Student: The target is a DNA-binding protein from Actinomycetes, and the sequence here may be only one domain of it. The binder is a minibinder of 92 residues.
Target: MPEAEGGPELLSLSEVARRVVAEGIETRMSHQRVSQLSREDPAFPPVVLVGRSKVVDWRLAGPYFKARVKRQGQRTDIKPDEREPNEA
Starting binder: SLKKLDREIRSVLRIIARIAIERAKSERELIDIIENLAEPFVKEKARENGISEAEAWLRFFDHVELKWKEIYRRMKARRRARGEPPEEEEAQ

The two are predicted to dock like this:
Amino acid sequence: MPEAEGGPELLSLSEVARRVVAEGIETRMSHQRVSQLSREDPAFPPVVLVGRSKVVDWRLAGPYFKARVKRQGQRTDIKPDEREPNEA
Amino acid sequence: SLKKLDREIRSVLRIIARIAIERAKSERELIDIIENLAEPFVKEKARENGISEAEAWLRFFDHVELKWKEIYRRMKARRRARGEPPEEEEAQ
Repeated sequence: MPEAEGGPELLSLSEVARRVVAEGIETRMSHQRVSQLSREDPAFPPVVLVGRSKVVDWRLAGPYFKARVKRQGQRTDIKPDEREPNEA
Repeated sequence: SLKKLDREIRSVLRIIARIAIERAKSERELIDIIENLAEPFVKEKARENGISEAEAWLRFFDHVELKWKEIYRRMKARRRARGEPPEEEEAQ
């Protein structure tokens, strides 16, 4: 499947926080954290004003948060041969 | 009951917010300190109330949201009183 039909799925920053938890990407995520990331992390997806709401496309934000978890795991030592064997 | 949990969250958040306001030098630190201080409480209350950690965190964060503008404003005021430069001004 090249792309999802229907275009972007726009969520407010508060909805993003709830969606990250609902989809199991992280155990916790606050609206305040999403807002802080949107302003301070250059990798955060583009944010658009719709009326008074800041919104972002979940098709971009979902992968962003999944990648963020991966980066956090890379800061923590992970035993090399626990689940993912080394490539020979 | 969850009414008791809400009362406990309000009590703990008062203490946590005071500490975080005093120590934080940025919005990021404010959020980090609140989360770090709350983590043992949230985990314990999730277990005690038979709810997931995710559910307990969401409930805790709902209480933080209710007070966020005040908490953030107070953190900025404390930084100014300490003579520190202002950070980027941002709140949702």
Where on the target does the binder sit?

Tutor: On a patch made of helix residues Arg18, Val21, His31, Gln32, Arg33, Gln36, Arg39 and Glu40, plus the loop from Thr27 to Ser30. It is rich in positive charge. The binder meets it with its second and third helices: acidic side chains face the arginines, while Ile31, Trp57, Phe61 and Trp68 supply nonpolar and aromatic surface. Every pose and verdict we discuss is a computer's estimate of interface quality, with no laboratory test behind it.

Student: Round one makes three replacements in the binder: Arg28→Leu and Ile31→Tyr on helix 2, and Phe61→Gln on helix 3. What should we expect?

Tutor: Much weaker predicted binding, so the parent stays as it is. In the parent, binder Arg28 lies against target Gln36, though close to the like charge of target Arg33. Ile31 rests on target Gln32, Arg33 and Gln36, and Phe61 covers target Arg28, Met29 and Ser30. The variant yields no pose the model trusts. Swapping an aromatic ring for polar Gln may cost nonpolar contact, but the three changes can't be separated.

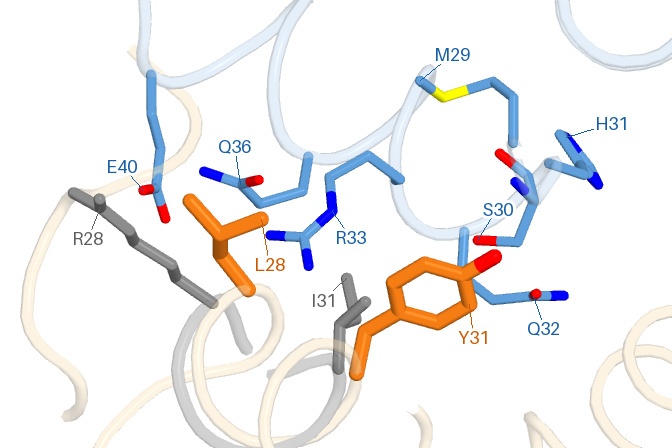
Binder Arg28→Leu and Ile31→Tyr, laid onto the earlier design's pose, near target Gln32, Arg33 and Gln36. Here and below, any dashes link polar atoms that lie close in one sampled model; only those that persist from model to model count as bonds in the text.

Student: Next come Ile31→Phe on helix 2, with Glu65→Asp and Glu70→Lys on helix 3. Does this set reduce how well the binder holds onto the target?

Tutor: Yes, the predicted hold is greatly reduced, and the parent is kept. Glu65 hydrogen-bonds to target His31 and Gln32; Glu70 has no lasting contact. The model can't place the variant reliably. Asp is shorter than Glu, so it may reach those partners less well, while Phe is bulkier than the Ile it replaces. Either could matter.

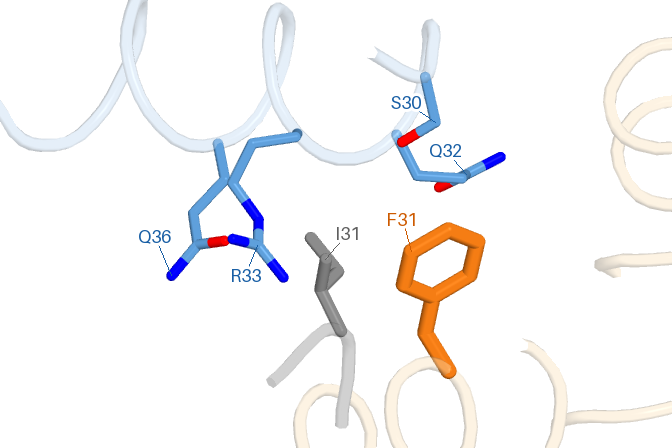
Binder Ile31→Phe beside target Ser30, Gln32, Arg33 and Gln36.

Student: Do Glu27→Asp on helix 2 and Glu53→Lys and Ala54→Leu on helix 3 make this a better binder?

Tutor: No, a far worse one by the prediction; the parent stands. Glu27 touches target Gln36 and pairs with target Arg39, despite having target Glu40 nearby. Glu53 only grazes target Thr27, and Ala54 grazes Val21 and Thr27. With the changes, confidence in the pose is gone. One possible reason is that Asp keeps the charge on a shorter arm, but the other two changes may share the blame.

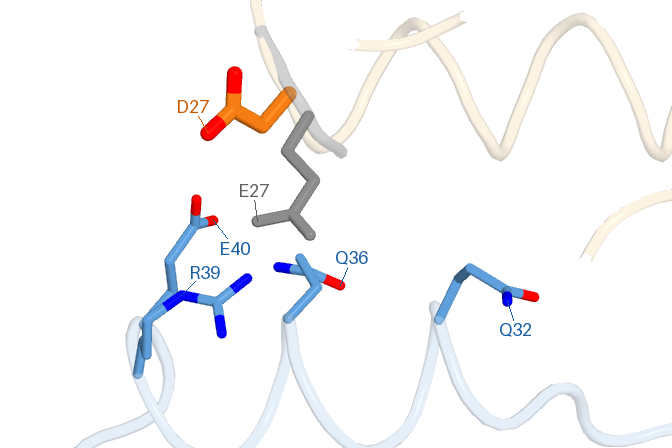
Binder Glu27→Asp, laid onto the earlier design's pose, near target Gln36, Arg39 and Glu40.

Student: Now Val12→Ile on helix 1 and Ile31→Leu on helix 2. What would you expect?

Tutor: Much weaker predicted binding, and no change of parent. This time there is a pose to read. Position 12 has no steady target contact before or after. Leu31 keeps target Gln32 and Arg33 but loses Gln36. Leu is as large as Ile but branches differently, so shape may count here. Yet binder Arg28 gains a salt bridge with target Glu40, and binder Glu27 and Glu87 no longer crowd that residue's like charge. The contacts alone don't explain so large a drop.

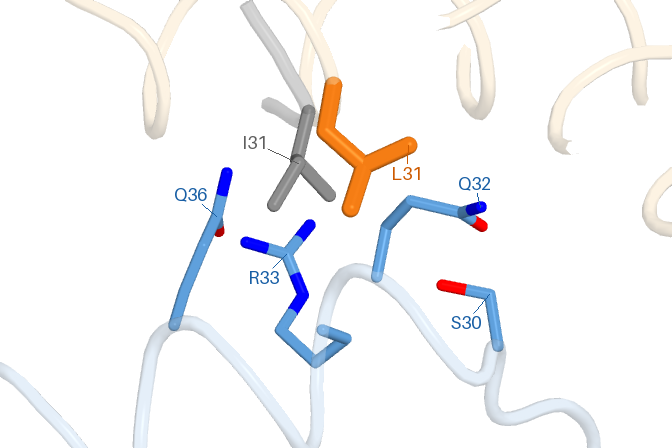
Binder Ile31→Leu beside target Ser30, Gln32, Arg33 and Gln36.

Student: Does combining Asp32→Glu on helix 2 with Glu53→Asp and Asp62→Gly on helix 3 loosen the binder's hold?

Tutor: Yes, by a wide margin in the prediction, so the parent remains. Asp32 pairs with target Arg33, and Asp62 with target Arg18. No dependable pose comes back for the variant. Gly has no charged side chain to offer Arg18, which probably hurts, though the longer acid at 32 may contribute as well.

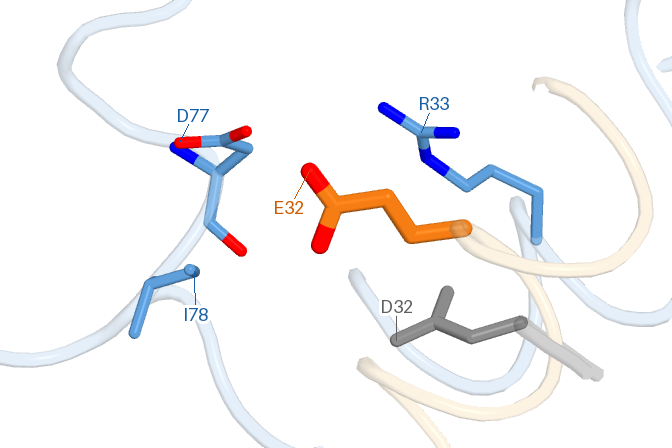
Binder Asp32→Glu near target Arg33, Asp77 and Ile78.

Student: Take Ile31→Tyr and Glu39→Gly on helix 2, and Glu90→Tyr in the tail. A better binder?

Tutor: No, a much worse one, the model predicts, and the parent holds its place. Glu39 forms a salt bridge with target Arg28, which Gly cannot do. Glu90 has no steady partner. The modelled complex becomes uncertain, plausibly because a charge pair is lost, but Tyr31 changes the nonpolar contact too.

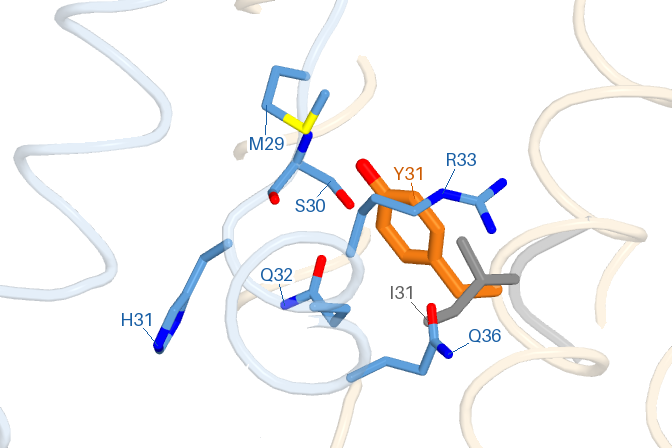
Binder Ile31→Tyr, laid onto the earlier design's pose, near target Gln32, Arg33 and Gln36.

Student: The same three positions take other residues: Ile31→Ala, Glu39→Asp and Glu90→Arg. What now?

Tutor: Expect far weaker binding, going by the prediction; the parent is unchanged. Ala is much smaller than Ile, so it likely covers less of target Gln32, Arg33 and Gln36. Asp39 retains the charge that faces target Arg28, but on a shorter side chain. The model commits to no arrangement, so their shares stay unknown.

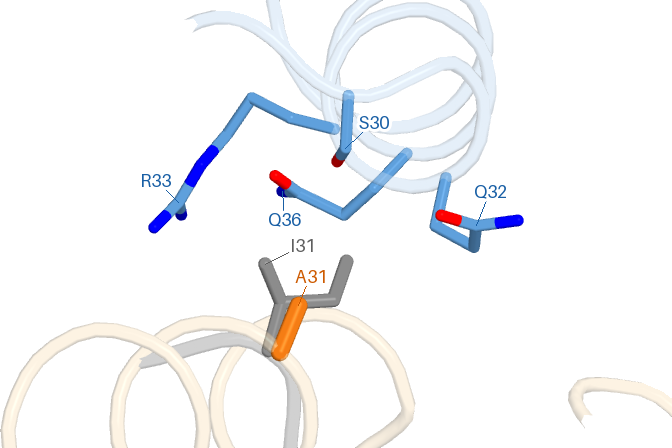
Binder Ile31→Ala, laid onto the earlier design's pose, near target Gln32, Arg33 and Gln36.

Student: Do Lys3→Glu on helix 1 and Lys67→Ala on helix 3 reduce the hold?

Tutor: No, the predicted hold becomes firmer, and both replacements carry forward into a new parent. Neither position has a steady target contact, before or after. The contacts therefore don't say why the design improves, or which replacement helps.

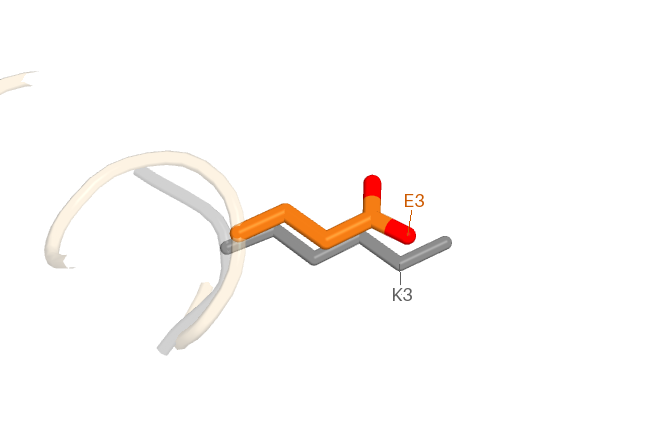
Binder Lys3→Glu, with no target residue close enough to be drawn.

Student: From that parent, do Arg28→Tyr on helix 2 and Glu53→Arg and Asp62→Glu on helix 3 make a better binder?

Tutor: No, a far worse one is predicted, and the new parent stays. Tyr28 gives up the positive charge and replaces the long side chain lying against target Gln36. Glu62 keeps the negative charge facing target Arg18 but is longer than Asp. The pose is no longer credible, and a poor fit at either position is only a guess.

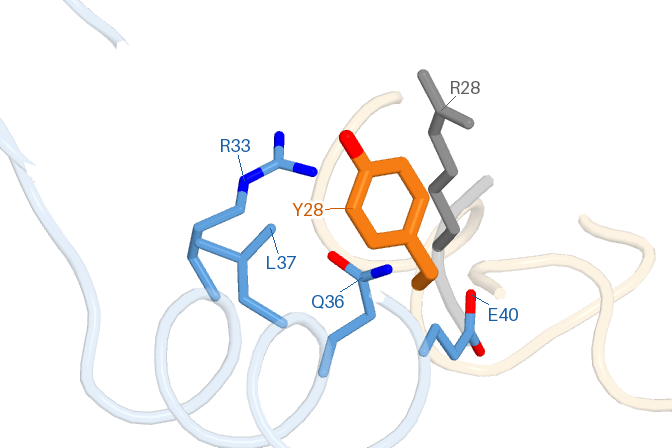
Binder Arg28→Tyr, laid onto the earlier design's pose, near target Arg33, Gln36, Leu37 and Glu40.

Student: Arg28→Val and Glu39→Asp on helix 2, with Glu65→Lys on helix 3: what is the expectation?

Tutor: Much weaker predicted binding, with the parent untouched. Val28 is short and uncharged, and Lys65 reverses the charge at a residue that hydrogen-bonds to target His31 and Gln32. That reversal probably disturbs the polar contact, but Asp39 changes as well, and the model offers no firm pose to settle it.

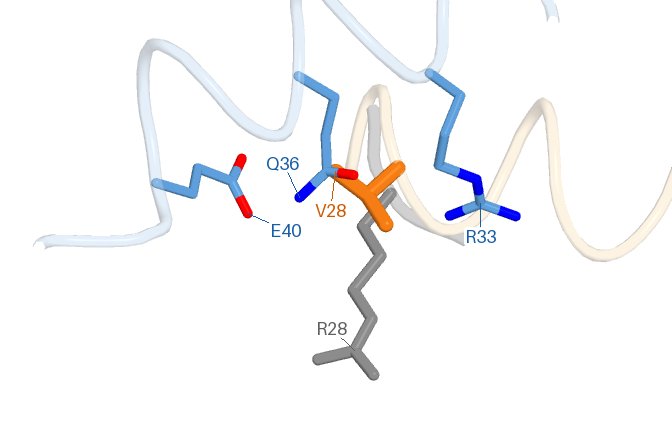
Binder Arg28→Val, laid onto the earlier design's pose, near target Arg33, Gln36 and Glu40.

Student: Does the set Glu35→Asp on helix 2, with Glu53→Ala and Trp57→Phe on helix 3, weaken the grip?

Tutor: Yes, severely, according to the prediction, so the parent is retained. Glu35 pairs with both target Arg28 and Arg33, and Trp57 lies against target Arg28. Asp is shorter and Phe smaller, so each may cover its partners less fully. Without a reliable pose, neither can be singled out.

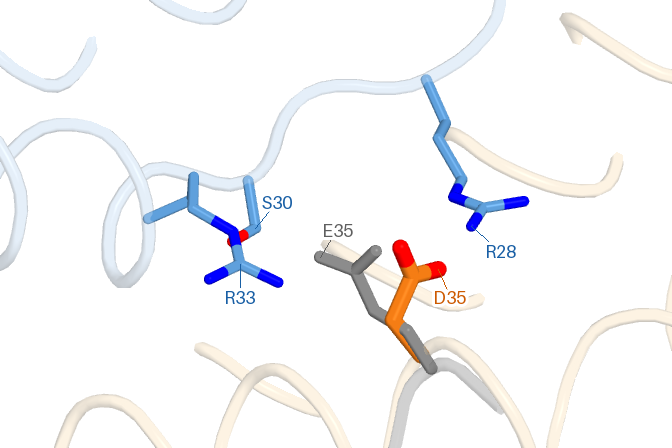
Binder Glu35→Asp, laid onto the earlier design's pose, near target Arg28, Ser30 and Arg33.

Student: Val12→Asn on helix 1, Ile33→Leu on helix 2 and Ala77→Glu on helix 3: a better binder?

Tutor: Yes, it is predicted to be, and all three replacements join the parent. None of these positions has a lasting target contact in either version. The interface offers no explanation, and the gain belongs to the set.

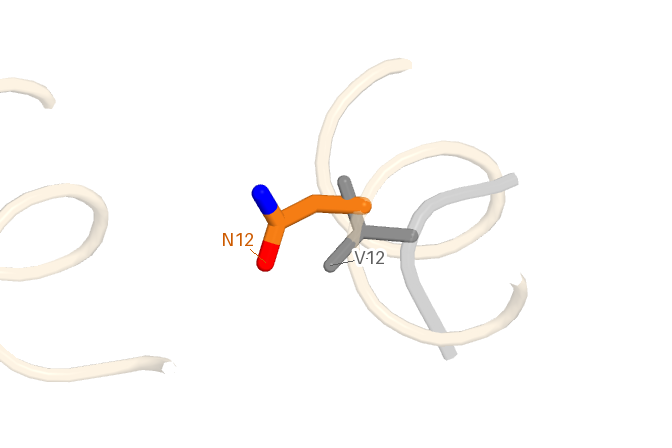
Binder Val12→Asn, with no target residue close enough to be drawn.

Student: What should we expect from Glu39→Val on helix 2 with Phe61→Ile and Trp68→Asn on helix 3?

Tutor: Far weaker predicted binding; the parent stays. Val39 cannot pair with target Arg28. Ile61 is nonpolar but not aromatic, and Asn68 replaces the large ring system resting on target Gln32. Losing charge and aromatic surface together plausibly explains why the model finds no convincing pose.

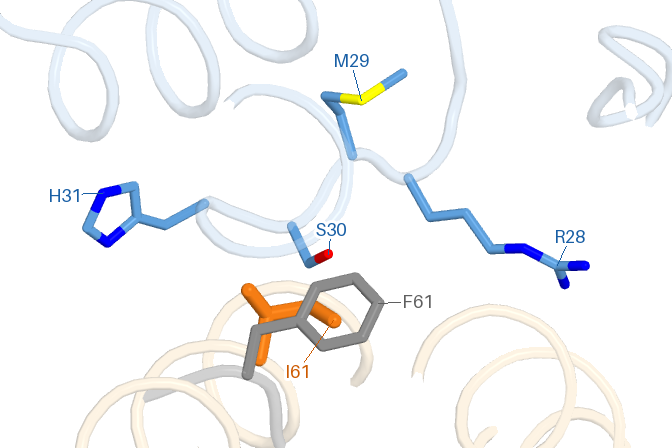
Binder Phe61→Ile, laid onto the earlier design's pose, near target Arg28, Met29, Ser30 and His31.

Student: Do Glu35→Gln on helix 2 and Phe61→Tyr and Glu65→Gln on helix 3 reduce the hold?

Tutor: Yes, greatly, in the model's estimate, and the parent is kept. Gln35 is close to Glu in size but has no charge for target Arg28 and Arg33, a likely cost. Tyr61 stays aromatic but adds a polar group, and Gln65 also loses its charge. The pose can't be trusted, so the blame remains shared.

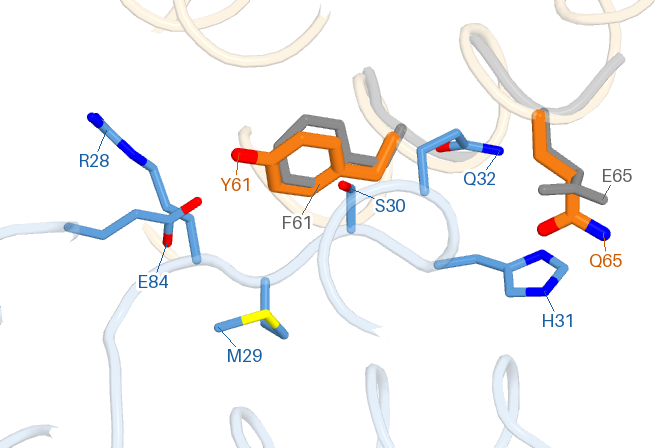
Binder Phe61→Tyr and Glu65→Gln, laid onto the earlier design's pose, near target Met29, Ser30, His31 and Gln32.

Student: Does pairing Arg28→Tyr on helix 2 with Ala54→Leu on helix 3 improve the binder?

Tutor: No, the prediction makes it far worse, and the parent goes on unchanged. Both side chains differ in size from the originals: Tyr28 replaces a long, charged residue, while Leu54 is bulkier where Ala just grazes target Val21 and Thr27. Crowding at 54 is possible, but the uncertain pose can't confirm it.

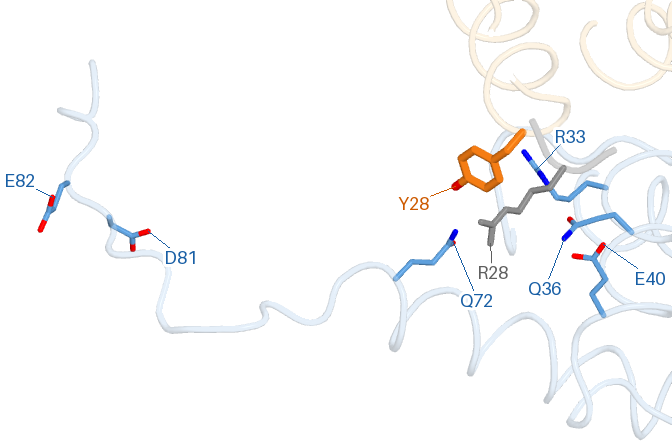
Binder Arg28→Tyr near target Arg33, Gln36, Glu40, Gln72, Asp81 and Glu82.

Student: Then Arg28→Lys on helix 2, with Ala54→Ile and Glu65→Gln on helix 3. What would you expect?

Tutor: Much weaker predicted binding, leaving the parent in place. Lys28 keeps the positive charge, so charge alone may not be enough at that position. But Ile54 adds bulk and Gln65 removes a negative charge, and with no settled pose any of the three could be responsible.

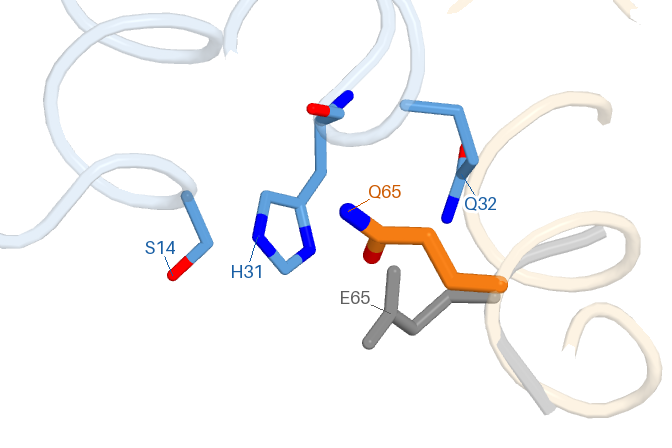
Binder Glu65→Gln, laid onto the earlier design's pose, near target Ser14, His31 and Gln32.

Student: Do Leu37→Arg on helix 2, Leu58→Met on helix 3 and Glu84→Leu in the tail loosen the hold?

Tutor: No, the predicted hold becomes firmer, and all three enter the parent. Positions 37 and 84 have no steady target contact before or after. Leu58 lies against target Val21, whereas Met58 merely brushes target Arg18. That contact gets thinner, so the visible interface doesn't explain the gain.

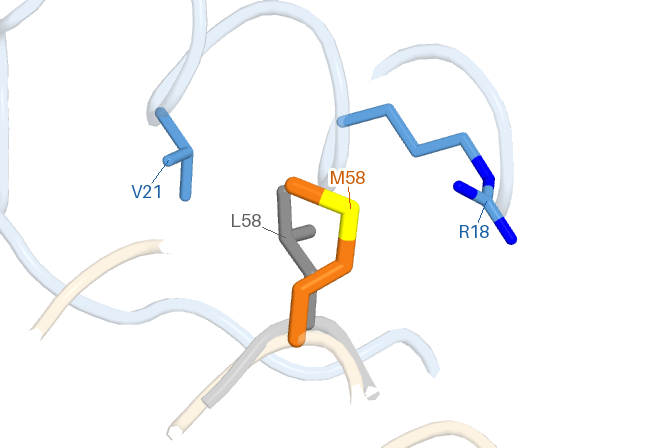
Binder Leu58→Met near target Arg18 and Val21.

Student: Which design stands best overall?

Tutor: The one from this last round, predicted to be far better than the start. It carries Lys3→Glu, Val12→Asn, Ile33→Leu, Leu37→Arg, Leu58→Met, Lys67→Ala, Ala77→Glu and Glu84→Leu.
Best design: SLEKLDREIRSNLRIIARIAIERAKSERELIDLIENRAEPFVKEKARENGISEAEAWMRFFDHVELAWKEIYRRMKERRRARGLPPEEEEAQ

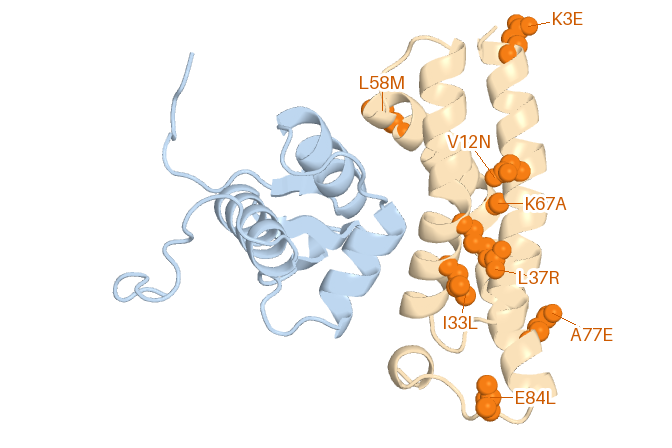
The whole final complex, target pale blue and binder pale orange, with the side chains that differ from the start as orange spheres.

Student: So what does this target want from a binder?

Tutor: The predictions favor acids facing its arginines: Glu27 toward target Arg39, Asp32 toward Arg33, Glu35 toward Arg28 and Arg33, Glu39 toward Arg28, and Asp62 toward Arg18. Length may matter as well as charge, since swaps between Asp and Glu appear only in losing sets. Glu65 is best kept for target His31 and Gln32; Asp, Lys and Gln there all sit in failed combinations.

For nonpolar cover, the predictions favor Ile31, with the clearest evidence at any contact position: Leu fails even when the only other change lies away from the interface. Tyr, Phe and Ala fail too, in larger sets. Keep the aromatic residues Trp57, Phe61 and Trp68, and keep Arg28, whose four substitutes all lose in company. Avoid bulk at Ala54 and changes at Glu53, though neither is tested alone.

Position 58 tolerates Met, at least alongside its partners. Every predicted gain comes from sets made mostly or wholly of residues without steady target contact, so the safer course is to hold the contact surface and vary what lies outside it. Why those changes help remains open.